# A Self-Test on an Antibody Fv Against a DUF3343 Domain-Containing Protein

The target is a DUF3343 domain-containing protein from Heliomicrobium.

Target sequence: MITFLSPQEAMAAEDRLKAETICCLVVPTPRELGEGCGLSIRIFPGDVERCRGVLGKGSIKARFYAWNGQTAHWREIFGEKPLHLLPGREKC

Starting antibody, heavy and light variable domains: VH: EVQLVESGPGLVQPSQSLSITCTVSGFSLTDYAVHWVRQSPGKGLEWLGVILSLGFTFYNAAFISRLSITKDNSKSQVFFKMNSLQPNDTAVYYCDRALKGGFYIEYWGQGTLVTVSA VL: DVLMTQSPLSLPVSLGDQASISCRSSQTLELSDGSSAVEWYLQKPGQSPKLLIYKASNRAYGVPDRFSGSGSGTDFTLKISRVEAEDLGVYYCFQSFQFPLTFGGGTKLEIK

Here is the predicted structure of the unmutated complex.
């Protein structure tokens, strides 16, 4: 899950990610992550570092979260190592 | 050519429901968000809500209890329904297309005047 | 909600004058790339609003270069370097930064 400061940035990010053929889905921001009503992007866990690169080139600041199925909570992910939270990838 | 055309009832009696159909052409509803905005002498321009390309909706909190926005992508139509109209709901109602890859309103429909009789 | 406050409410001008319209937001509208989520629209009599400026300073397609937008943070300005008859109407600022999206009250540009 990728979160943004503004719906404007979420829509710009979707456009850039789709231009790079990255599977992504714009969704309402989960309340757990919410700073009010907002838009976020769902991605496959394996695409996290690629998305950081694409959004960084676009000067779009974003926060990345991984779903923890055991705790049923989002956890912010930082740093360089890929996080593989689930085996396999969902189709777009 | 991008076009949005609102079709509404013109006159509504108090406490009744308003239904407006927005017919779009020149773009796909699967690619763009559509906003609804109204304009009245008393309150100027008011943003009412938006339907996103995937069908998620966001409403202005002042209207959320009585407003529903839906669409049919295959018919290129967006549907606006507002319940419990009162005379101060008299306005020109617009459906508007957002910019692709952005969120601001790029194209406005012609607008449809809705009058709620006193 | 973000309050958008325009001034003046009415701006009488002579043709060929420079015009300047102010819009102030109740909070910052700055995006992470340094731009601002502010738009300007012109509504001519009997017409729907039309986009002039997006992200505070970018002219929309087909908008003459006598229109310019500037500002950041909470203060935004639309300038018309030489007012022409087709520029007359009501100008609205708009924020697209957060829900609910909100408009300014409008500024009527009219002939003295």
């Amino acid at each position: 899950m990728i979160t943004f400061l503004s719906p404007q940035e979420a829509m710009a990010a979707e456009d850039r990610l789709k231009a790079e053929t990255i599977c992504c889905l714009v969704v309402p921001t989960p309340r757990e992550l919410g700073e009010g009503c907002g838009l976020s992007i769902r991605i496959f866990p394996g695409d996290v570092e690629r998305c950081r690169g694409v959004l960084g080139k676009g000067s779009i600041k974003a926060r990345f979260y991984a779903w923890n199925g055991q705790t049923a909570h989002w956890r912010e992910i930082f740093g360089e190592k890929p996080l593989h939270l689930l085996p396999g990838r969902e189709k777009c | 050519e991008v076009q949005l055309v609102e079709s509404g009832p013109g006159l509504v009696q108090p406490s009744q429901s308003l239904s407006i159909t927005c017919t779009v052409s020149g773009f796909s509803l699967t690619d763009y968000a559509v906003h609804w905005v109204r304009q009245s002498p008393g309150k100027g321009l008011e943003w009412l809500g938006v339907i996103l390309s995937l069908g998620f909706t966001f409403y202005n909190a002042a209207f959320i209890s009585r407003l529903s926005i839906t669409k049919d992508n295959s018919k290129s139509q967006v549907f606006f329904k507002m319940n419990s109209l009162q005379p101060n709901d008299t306005a020109v109602y617009y459906c508007d297309r957002a910019l692709k890859g952005g969120f601001y309103i790029e194209y406005w429909g012609q607008g449809t005047l809705v009058t709620v009789s006193a | 909600d973000v309050l958008m406050t325009q001034s003046p409410l009415s701006l009488p001008v002579s043709l060929g004058d420079q015009a300047s319209i102010s819009c102030r937001s109740s909070q910052t509208l700055e995006l992470s790339d340094g731009s601002s989520a502010v738009e300007w629209y012109l509504q001519k009599p009997g017409q729907s609003p039309k986009l002039l400026i997006y992200k505070a300073s970018n002219r929309a397609y087909g908008v003459p270069d006598r229109f310019s937008g500037s500002g950041s943070g909470t203060d935004f300005t639309l300038k018309i370097s030489r007012v022409e008859a087709e520029d007359l109407g009501v100008y609205y600022c708009f924020q697209s930064f957060q829900f609910p999206l909100t408009f300014g009250g409008g500024t009527k540009l009219e002939i003295k």

Every structure and every binding outcome below is a computed prediction; nothing here has been measured in a laboratory. Residues are numbered sequentially along each chain.

## CDR-H2 and CDR-H3

Problem: Is the variant with heavy Leu54 to Ile and heavy Gly101 to Asp worse at binding the target than the starting design, the first incumbent?

Solution: Yes, it is predicted to be worse, and the incumbent stays. In CDR-H2, Leu54 packs against target Leu25; in CDR-H3, Gly101 makes a backbone-to-backbone hydrogen bond with target Ala12. The variant yields no reliable pose, so its new contacts can't be read. One possible reason is that Asp puts a bulkier, charged side chain where glycine has none.

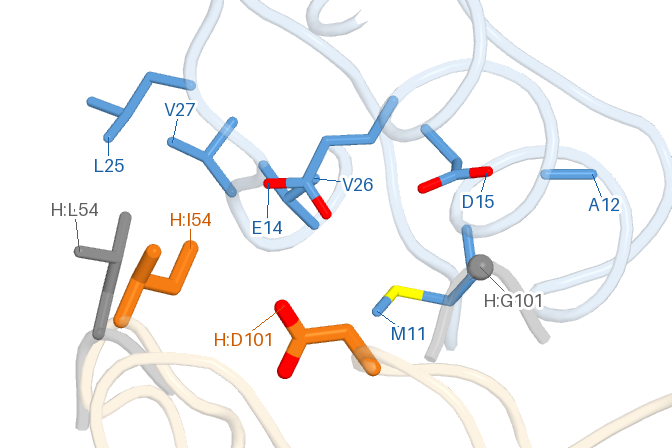
Heavy Leu54 to Ile and Gly101 to Asp near target Ala12, Asp15 and Leu25, with old side chains gray, new ones orange and target residues blue. The close-ups each come from a single predicted structure, whose polar contacts are dashed; only those that persist from model to model count as bonds in the text.

## CDR-L3 and CDR-H3

Problem: What is the expected binding outcome of light Phe97 to Gln with light Phe99 to Tyr?

Solution: Probably much diminished binding, so the incumbent stays. Both residues sit in CDR-L3. Phe97 packs on target Leu5 and Ser6 and its backbone hydrogen-bonds to Ser6, while Phe99 packs on target Pro7 and Cys37. The model finds no dependable placement for the variant. Both edits add polarity to a largely greasy patch, which may be the trouble.

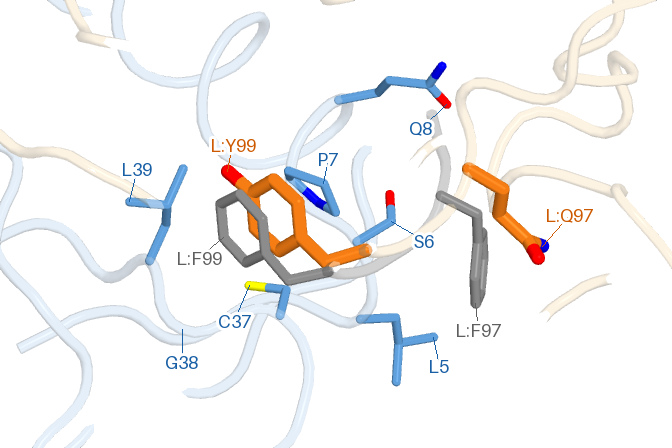
Light Phe97 to Gln and Phe99 to Tyr, with target Leu5, Ser6, Pro7 and Cys37 among the residues drawn.

Problem: Would the variant with heavy Leu99 to Ser and light Ser96 to His be a stronger or a weaker candidate for binding the target?

Solution: Stronger, by prediction, and both edits are carried forward. Heavy Leu99, in CDR-H3, has no steady target contact, and neither does Ser99. In CDR-L3, Ser96 hydrogen-bonds to target Gln8 and packs on it; His96 keeps only the packing. Three contacts disappear elsewhere: heavy Phe103 on Gln8, light Ser32 to the backbone of Ser59, and the light Phe97 backbone bond to Ser6. In return, heavy Lys100 gains a salt bridge with target Asp15, an attraction of opposite charges that may outweigh the losses.

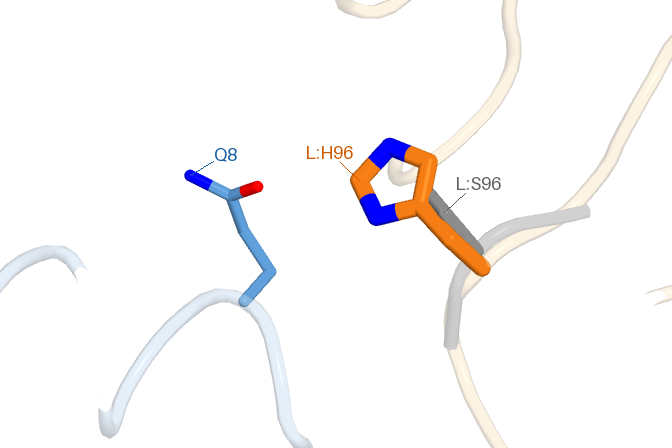
Light Ser96 to His beside target Gln8.

## CDR-H2 and CDR-L1

Problem: Does pairing heavy Phe58 to Trp with light Ser32 to Asp weaken or strengthen binding to the target?

Solution: It weakens binding badly, the model predicts, and the incumbent stays. Phe58, in CDR-H2, packs on target Pro28, Cys37, Gly38 and Leu39. Ser32, in CDR-L1, hydrogen-bonds to target Glu9 through both backbone and side chain, reaches the backbone of Lys61 and packs on that residue. With the edits, no pose holds up. Asp may be repelled by Glu9, since both are acidic, though Trp could equally be at fault.

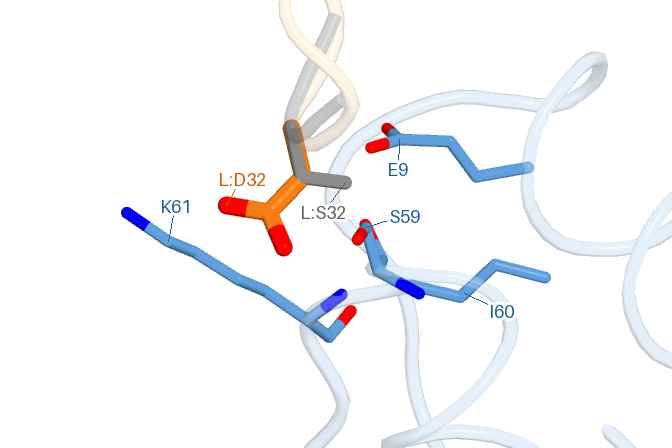
Light Ser32 to Asp, with target Glu9, Ser59, Ile60 and Lys61.

Problem: Is the variant with heavy Phe56 to Leu and light Ser32 to Asn worse at binding the target than the incumbent?

Solution: Yes, it is predicted to be worse, and neither edit is kept. In CDR-H2, Phe56 packs on target Val27 and Pro28; Leu56 covers both and adds Val26. In CDR-L1, Asn32 keeps the bonds to Glu9 but loses the one to the backbone of Lys61, while packing on both residues. Light Lys55 gains packing on Gln8, and heavy Leu54 loses Leu25. The two lost contacts may matter more than the gains, but the balance is not obvious.

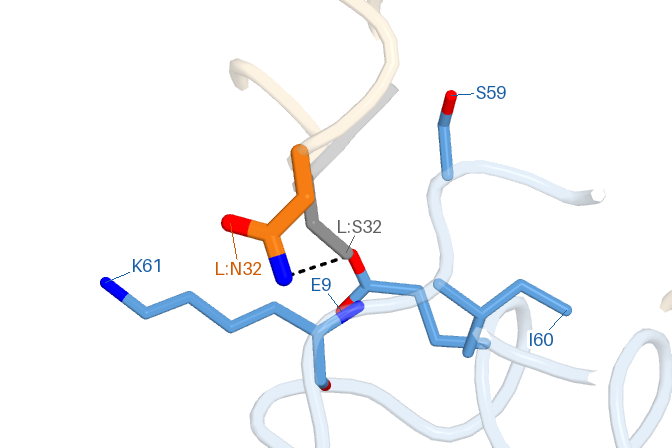
Light Ser32 to Asn, with target Glu9, Ser59, Ile60 and Lys61.

## CDR-H3 and CDR-L3

Problem: What is the expected binding outcome of heavy Tyr104 to Trp with light Phe99 to Pro?

Solution: Probably far poorer binding, leaving the incumbent in place. Tyr104, in CDR-H3, only grazes target Gln8, whereas Phe99, in CDR-L3, packs on Pro7 and Cys37. The variant's pose can't be trusted. Proline is smaller than phenylalanine and has no aromatic ring, so it may fill this spot less well.

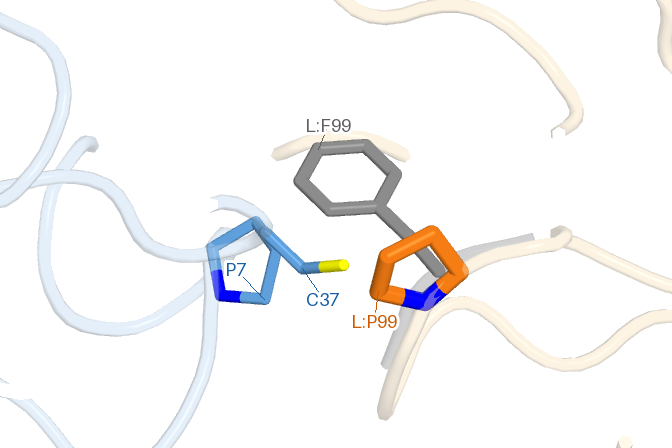
Light Phe99 to Pro near target Pro7 and Cys37.

Problem: Would the variant with heavy Gly101 to Gln and light His96 to Gln be a stronger or a weaker candidate for binding the target?

Solution: Much weaker, by prediction, so the incumbent stands. In CDR-H3, Gly101 holds its backbone bond to target Ala12; in CDR-L3, His96 packs on target Gln8. Neither contact can be traced in the variant, which has no settled pose. A side chain at 101 may crowd the spot that glycine leaves open.

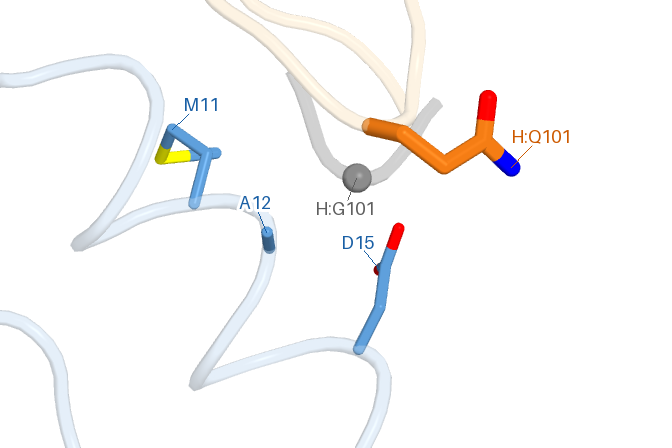
Heavy Gly101 to Gln, with target Met11, Ala12 and Asp15.

## CDR-L1 and CDR-H3

Problem: Does changing light Ser32 to Asn and light Asp33 to Arg weaken or strengthen binding to the target?

Solution: It weakens binding severely, according to the prediction, and the incumbent stays. Within CDR-L1, Ser32 supplies the bonds to target Glu9 and Lys61, while Asp33 lightly touches Ser59. The variant has no credible pose. Arg33 reverses the charge and is much larger, either of which might disturb the loop.

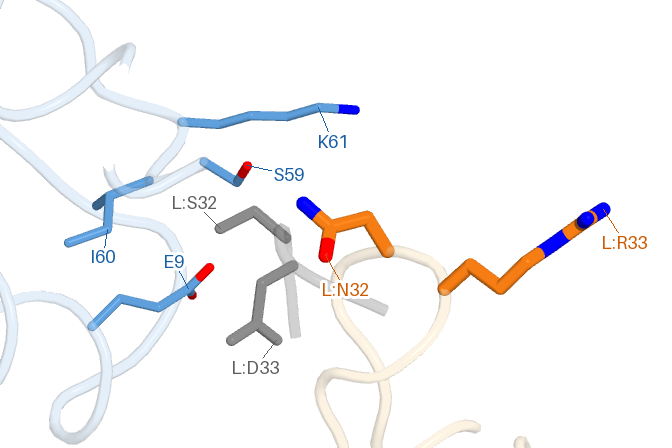
Light Ser32 to Asn and Asp33 to Arg, with target Glu9, Ser59, Ile60 and Lys61.

Problem: Is the variant with heavy Gly101 to Phe and light Ser32 to Phe worse at binding the target than the incumbent?

Solution: Yes, far worse by prediction, and neither edit is adopted. Gly101 in CDR-H3 bonds to target Ala12, and Ser32 in CDR-L1 bonds to Glu9 and Lys61. No firm pose emerges afterward. Phe32 is bulky and its side chain can't hydrogen-bond as serine's does, a plausible cost.

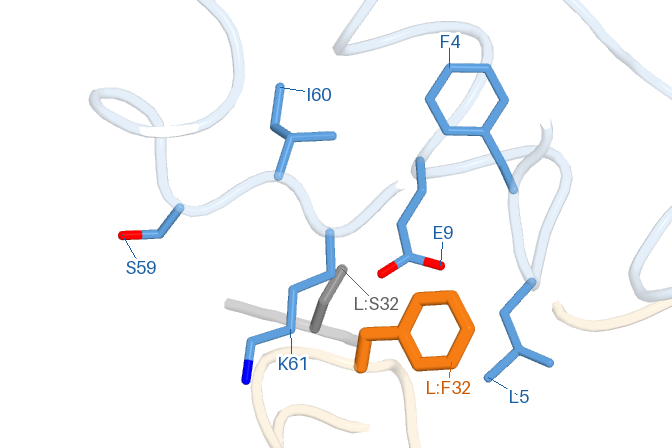
Light Ser32 to Phe, with target Glu9, Ser59 and Lys61 among the residues drawn.

Problem: What is the expected binding outcome of heavy Gly101 to His with light Leu31 to Tyr?

Solution: Probably a steep loss of binding; the incumbent remains. Gly101 again gives up its place beside target Ala12, and Leu31, in CDR-L1, packs on target Gln8 and Glu9. The model settles on no clear pose. Both new side chains are larger, so crowding is a reasonable guess.

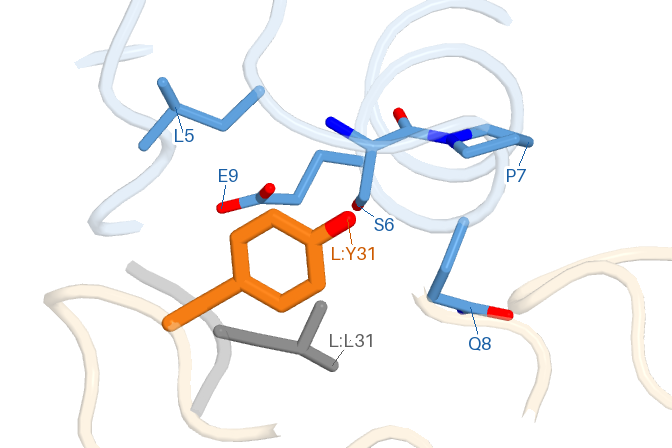
Light Leu31 to Tyr, with target Gln8 and Glu9 among the residues drawn.

## CDR-H1, CDR-H2 and the Light-Chain Loops

Problem: Would the variant with heavy Ala33 to Leu and light Phe99 to Met be a stronger or a weaker candidate for binding the target?

Solution: Stronger, it is predicted, and both edits join the incumbent. Ala33, in CDR-H1, has no steady target contact, but Leu33 packs on target Met11. In CDR-L3, Met99 keeps Pro7 and loses Cys37. Heavy Phe103 regains Gln8, light Ser32 regains the backbone of Ser59, and light Asp33 packs on Ser59. The larger greasy side chain at heavy 33 likely helps, though the edits came together.

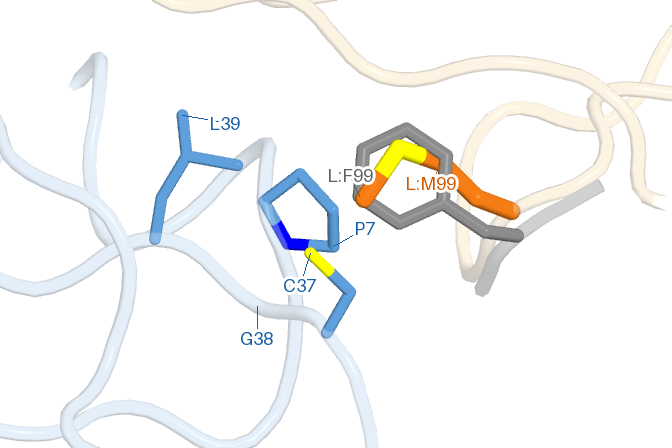
Light Phe99 to Met, with target Pro7, Cys37, Gly38 and Leu39.

Problem: Does combining heavy Phe56 to His with light His96 to Phe weaken or strengthen binding to the target?

Solution: It weakens predicted binding, so the incumbent stays. In CDR-H2, His56 keeps target Pro28 but drops Val27. In CDR-L3, Phe96 still packs on Gln8 but loses the hydrogen bond His96 now makes there. Elsewhere, heavy Tyr104 gains Gln8, heavy Phe58 loses Gly38, light Asp33 loses Ser59, and light Met99 trades Pro7 for Cys37. Polar histidine may suit Val27 less well than phenylalanine does.

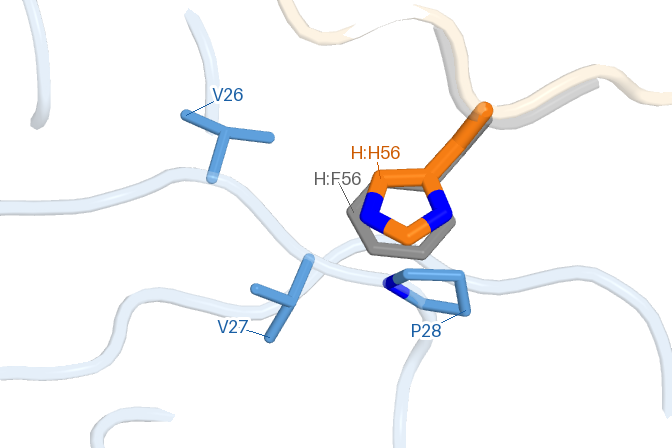
Heavy Phe56 to His, with target Val26, Val27 and Pro28.

Problem: Is the variant with heavy Leu52 to Phe and light Ser32 to Lys worse at binding the target than the incumbent?

Solution: Yes, it is predicted to be far worse, and the incumbent is unchanged. Leu52, in CDR-H2, packs on target Leu39; Ser32, in CDR-L1, bonds to Glu9 and to the backbones of Ser59 and Lys61. No convincing pose survives. Lys32 might attract Glu9, but it would also bring a like charge toward Lys61.

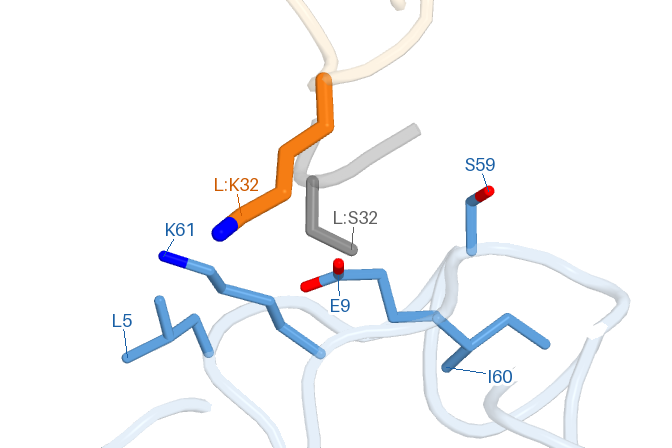
Light Ser32 to Lys, with target Glu9, Ser59 and Lys61 among the residues drawn.

## CDR-H3 and CDR-L1

Problem: What is the expected binding outcome of heavy Ala98 to Pro with light Asp33 to Glu?

Solution: Probably improved binding, and both edits are carried forward. Neither Ala98 nor Pro98, in CDR-H3, steadily touches the target. In CDR-L1, Asp33 packs on target Ser59, while Glu33 only brushes Glu9, Gly58 and Ser59. Heavy Lys100 gains packing on Asp15, but the light Phe97 backbone bond to Ser6 and the packing of light Met99 on Pro7 are lost. These contacts don't explain the gain.

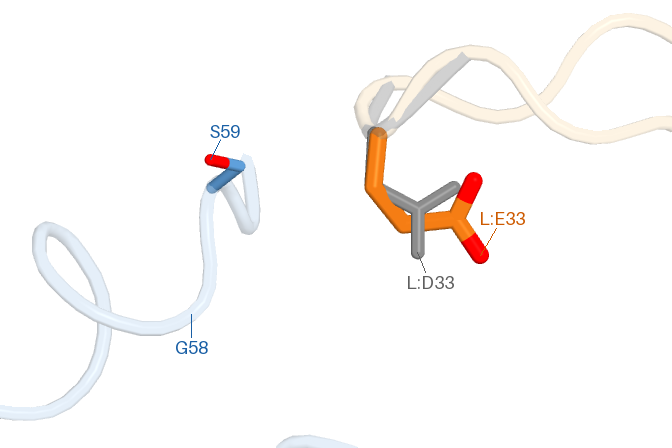
Light Asp33 to Glu, with target Gly58 and Ser59.

Problem: Would the variant with heavy Phe103 to Ile and light Glu33 to Gln be a stronger or a weaker candidate for binding the target?

Solution: Far weaker, by prediction, and the incumbent holds. Phe103, in CDR-H3, packs on target Pro7, Gln8, Met11 and Leu39, with a backbone bond to Gln8. Ile103 keeps all but Leu39. In CDR-L1, Gln33 gains a bond to the backbone of Gly58 and packs on Ser59. Heavy Tyr104 gains Gln8, but light His96 loses its bond there. Isoleucine's smaller, non-aromatic side chain may fill the site less well.

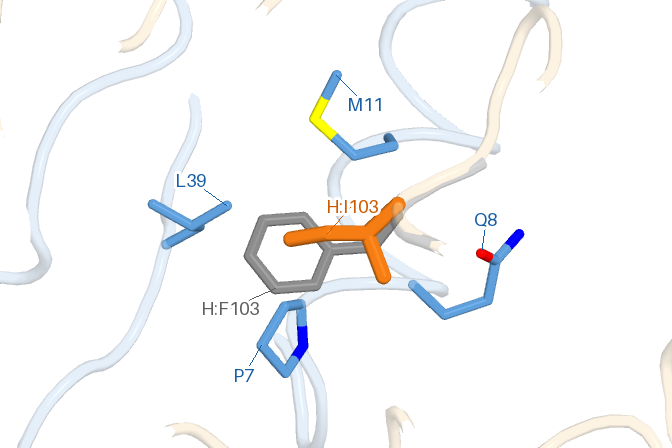
Heavy Phe103 to Ile, with target Pro7, Gln8, Met11 and Leu39.

## CDR-H1, CDR-L3 and CDR-H2

Problem: Does changing heavy Leu33 to Ile and light His96 to Asn weaken or strengthen binding to the target?

Solution: It weakens predicted binding, and the incumbent stays. In CDR-H1, Ile33 still packs on target Met11. In CDR-L3, His96 bonds to and packs on Gln8, whereas Asn96 makes only faint contact with Ser6 and Gln8. Asparagine's smaller, non-aromatic side chain may account for the lost packing.

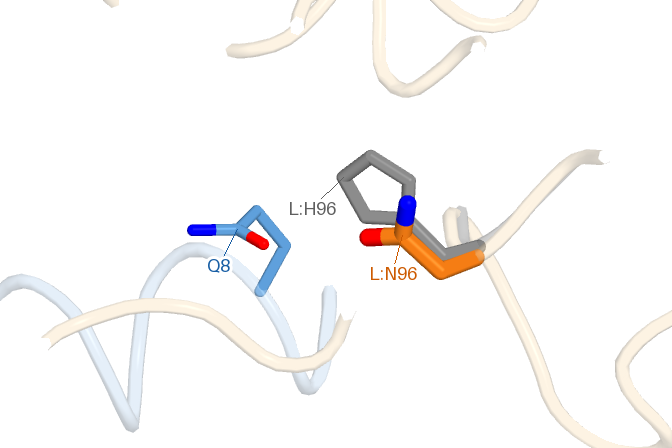
Light His96 to Asn beside target Gln8.

Problem: Is the variant with heavy Leu52 to Tyr and heavy Leu54 to Trp worse at binding the target than the incumbent?

Solution: Yes, much worse by prediction, and neither edit is kept. Both leucines belong to CDR-H2, where Leu52 packs on target Leu39 and Leu54 on Leu25. The variant has no pose worth reading. Two large aromatic rings may be too bulky for places that leucine fills.

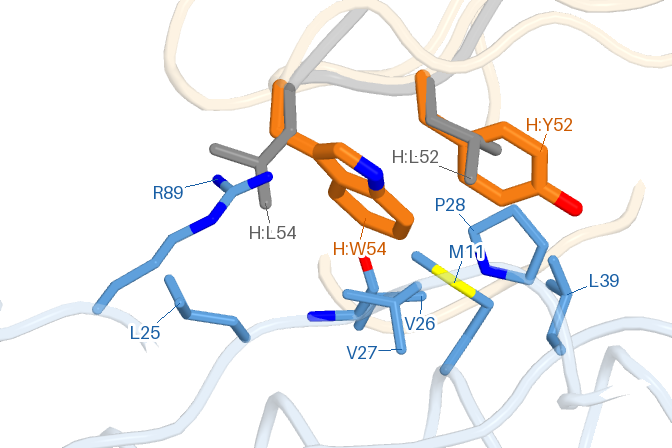
Heavy Leu52 to Tyr and Leu54 to Trp, with target Leu25, Val27 and Leu39 among the residues drawn.

## The Resulting Design

The overall best is the incumbent from the round that brought in heavy Pro98 and light Glu33. It also carries heavy Leu33 and Ser99 and light His96 and Met99, and is predicted to bind far better than the start.

Final sequence: VH: EVQLVESGPGLVQPSQSLSITCTVSGFSLTDYLVHWVRQSPGKGLEWLGVILSLGFTFYNAAFISRLSITKDNSKSQVFFKMNSLQPNDTAVYYCDRPSKGGFYIEYWGQGTLVTVSA VL: DVLMTQSPLSLPVSLGDQASISCRSSQTLELSEGSSAVEWYLQKPGQSPKLLIYKASNRAYGVPDRFSGSGSGTDFTLKISRVEAEDLGVYYCFQHFQMPLTFGGGTKLEIK

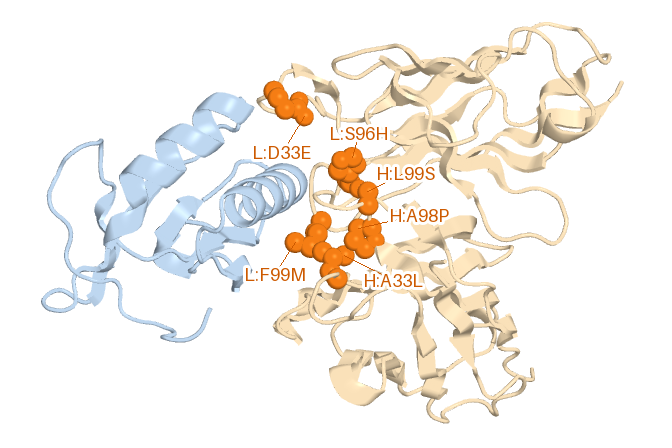
The whole final complex, with the target pale blue, the binder pale orange and the side chains that differ from the start shown as orange spheres.

## What This Target Wants from a Binder

Every round paired two edits, so these lessons are tendencies, not proofs about single residues. For the target's greasy surface around Leu25, Val27, Pro28 and Leu39, the predictions favor heavy Leu52, Leu54, Phe56 and Phe58; every replacement tried there came with a loss. Heavy Phe103 also looks worth keeping, and heavy Leu33 adds a greasy contact with Met11.

At heavy 101, beside Ala12, the predictions favor glycine: Asp, Gln, Phe and His all appeared in losing pairs. Heavy Lys100 suits acidic Asp15.

On the light chain, small, polar Ser32 serves Glu9 and Lys61, and Asp, Asn, Phe and Lys all accompanied losses. Leu31 is best left alone on present evidence. His96 suits Gln8 better than the Gln, Phe or Asn variants appeared to, and Phe97 covers Ser6. Position 99 accepts Met, while Tyr and Pro fared badly in their pairs. Glu33 came with a gain that its contacts leave unexplained.

Above all, the predictions advise against adding bulk at heavy 101 or light 32, and against trading the leucines of CDR-H2 for large aromatic residues.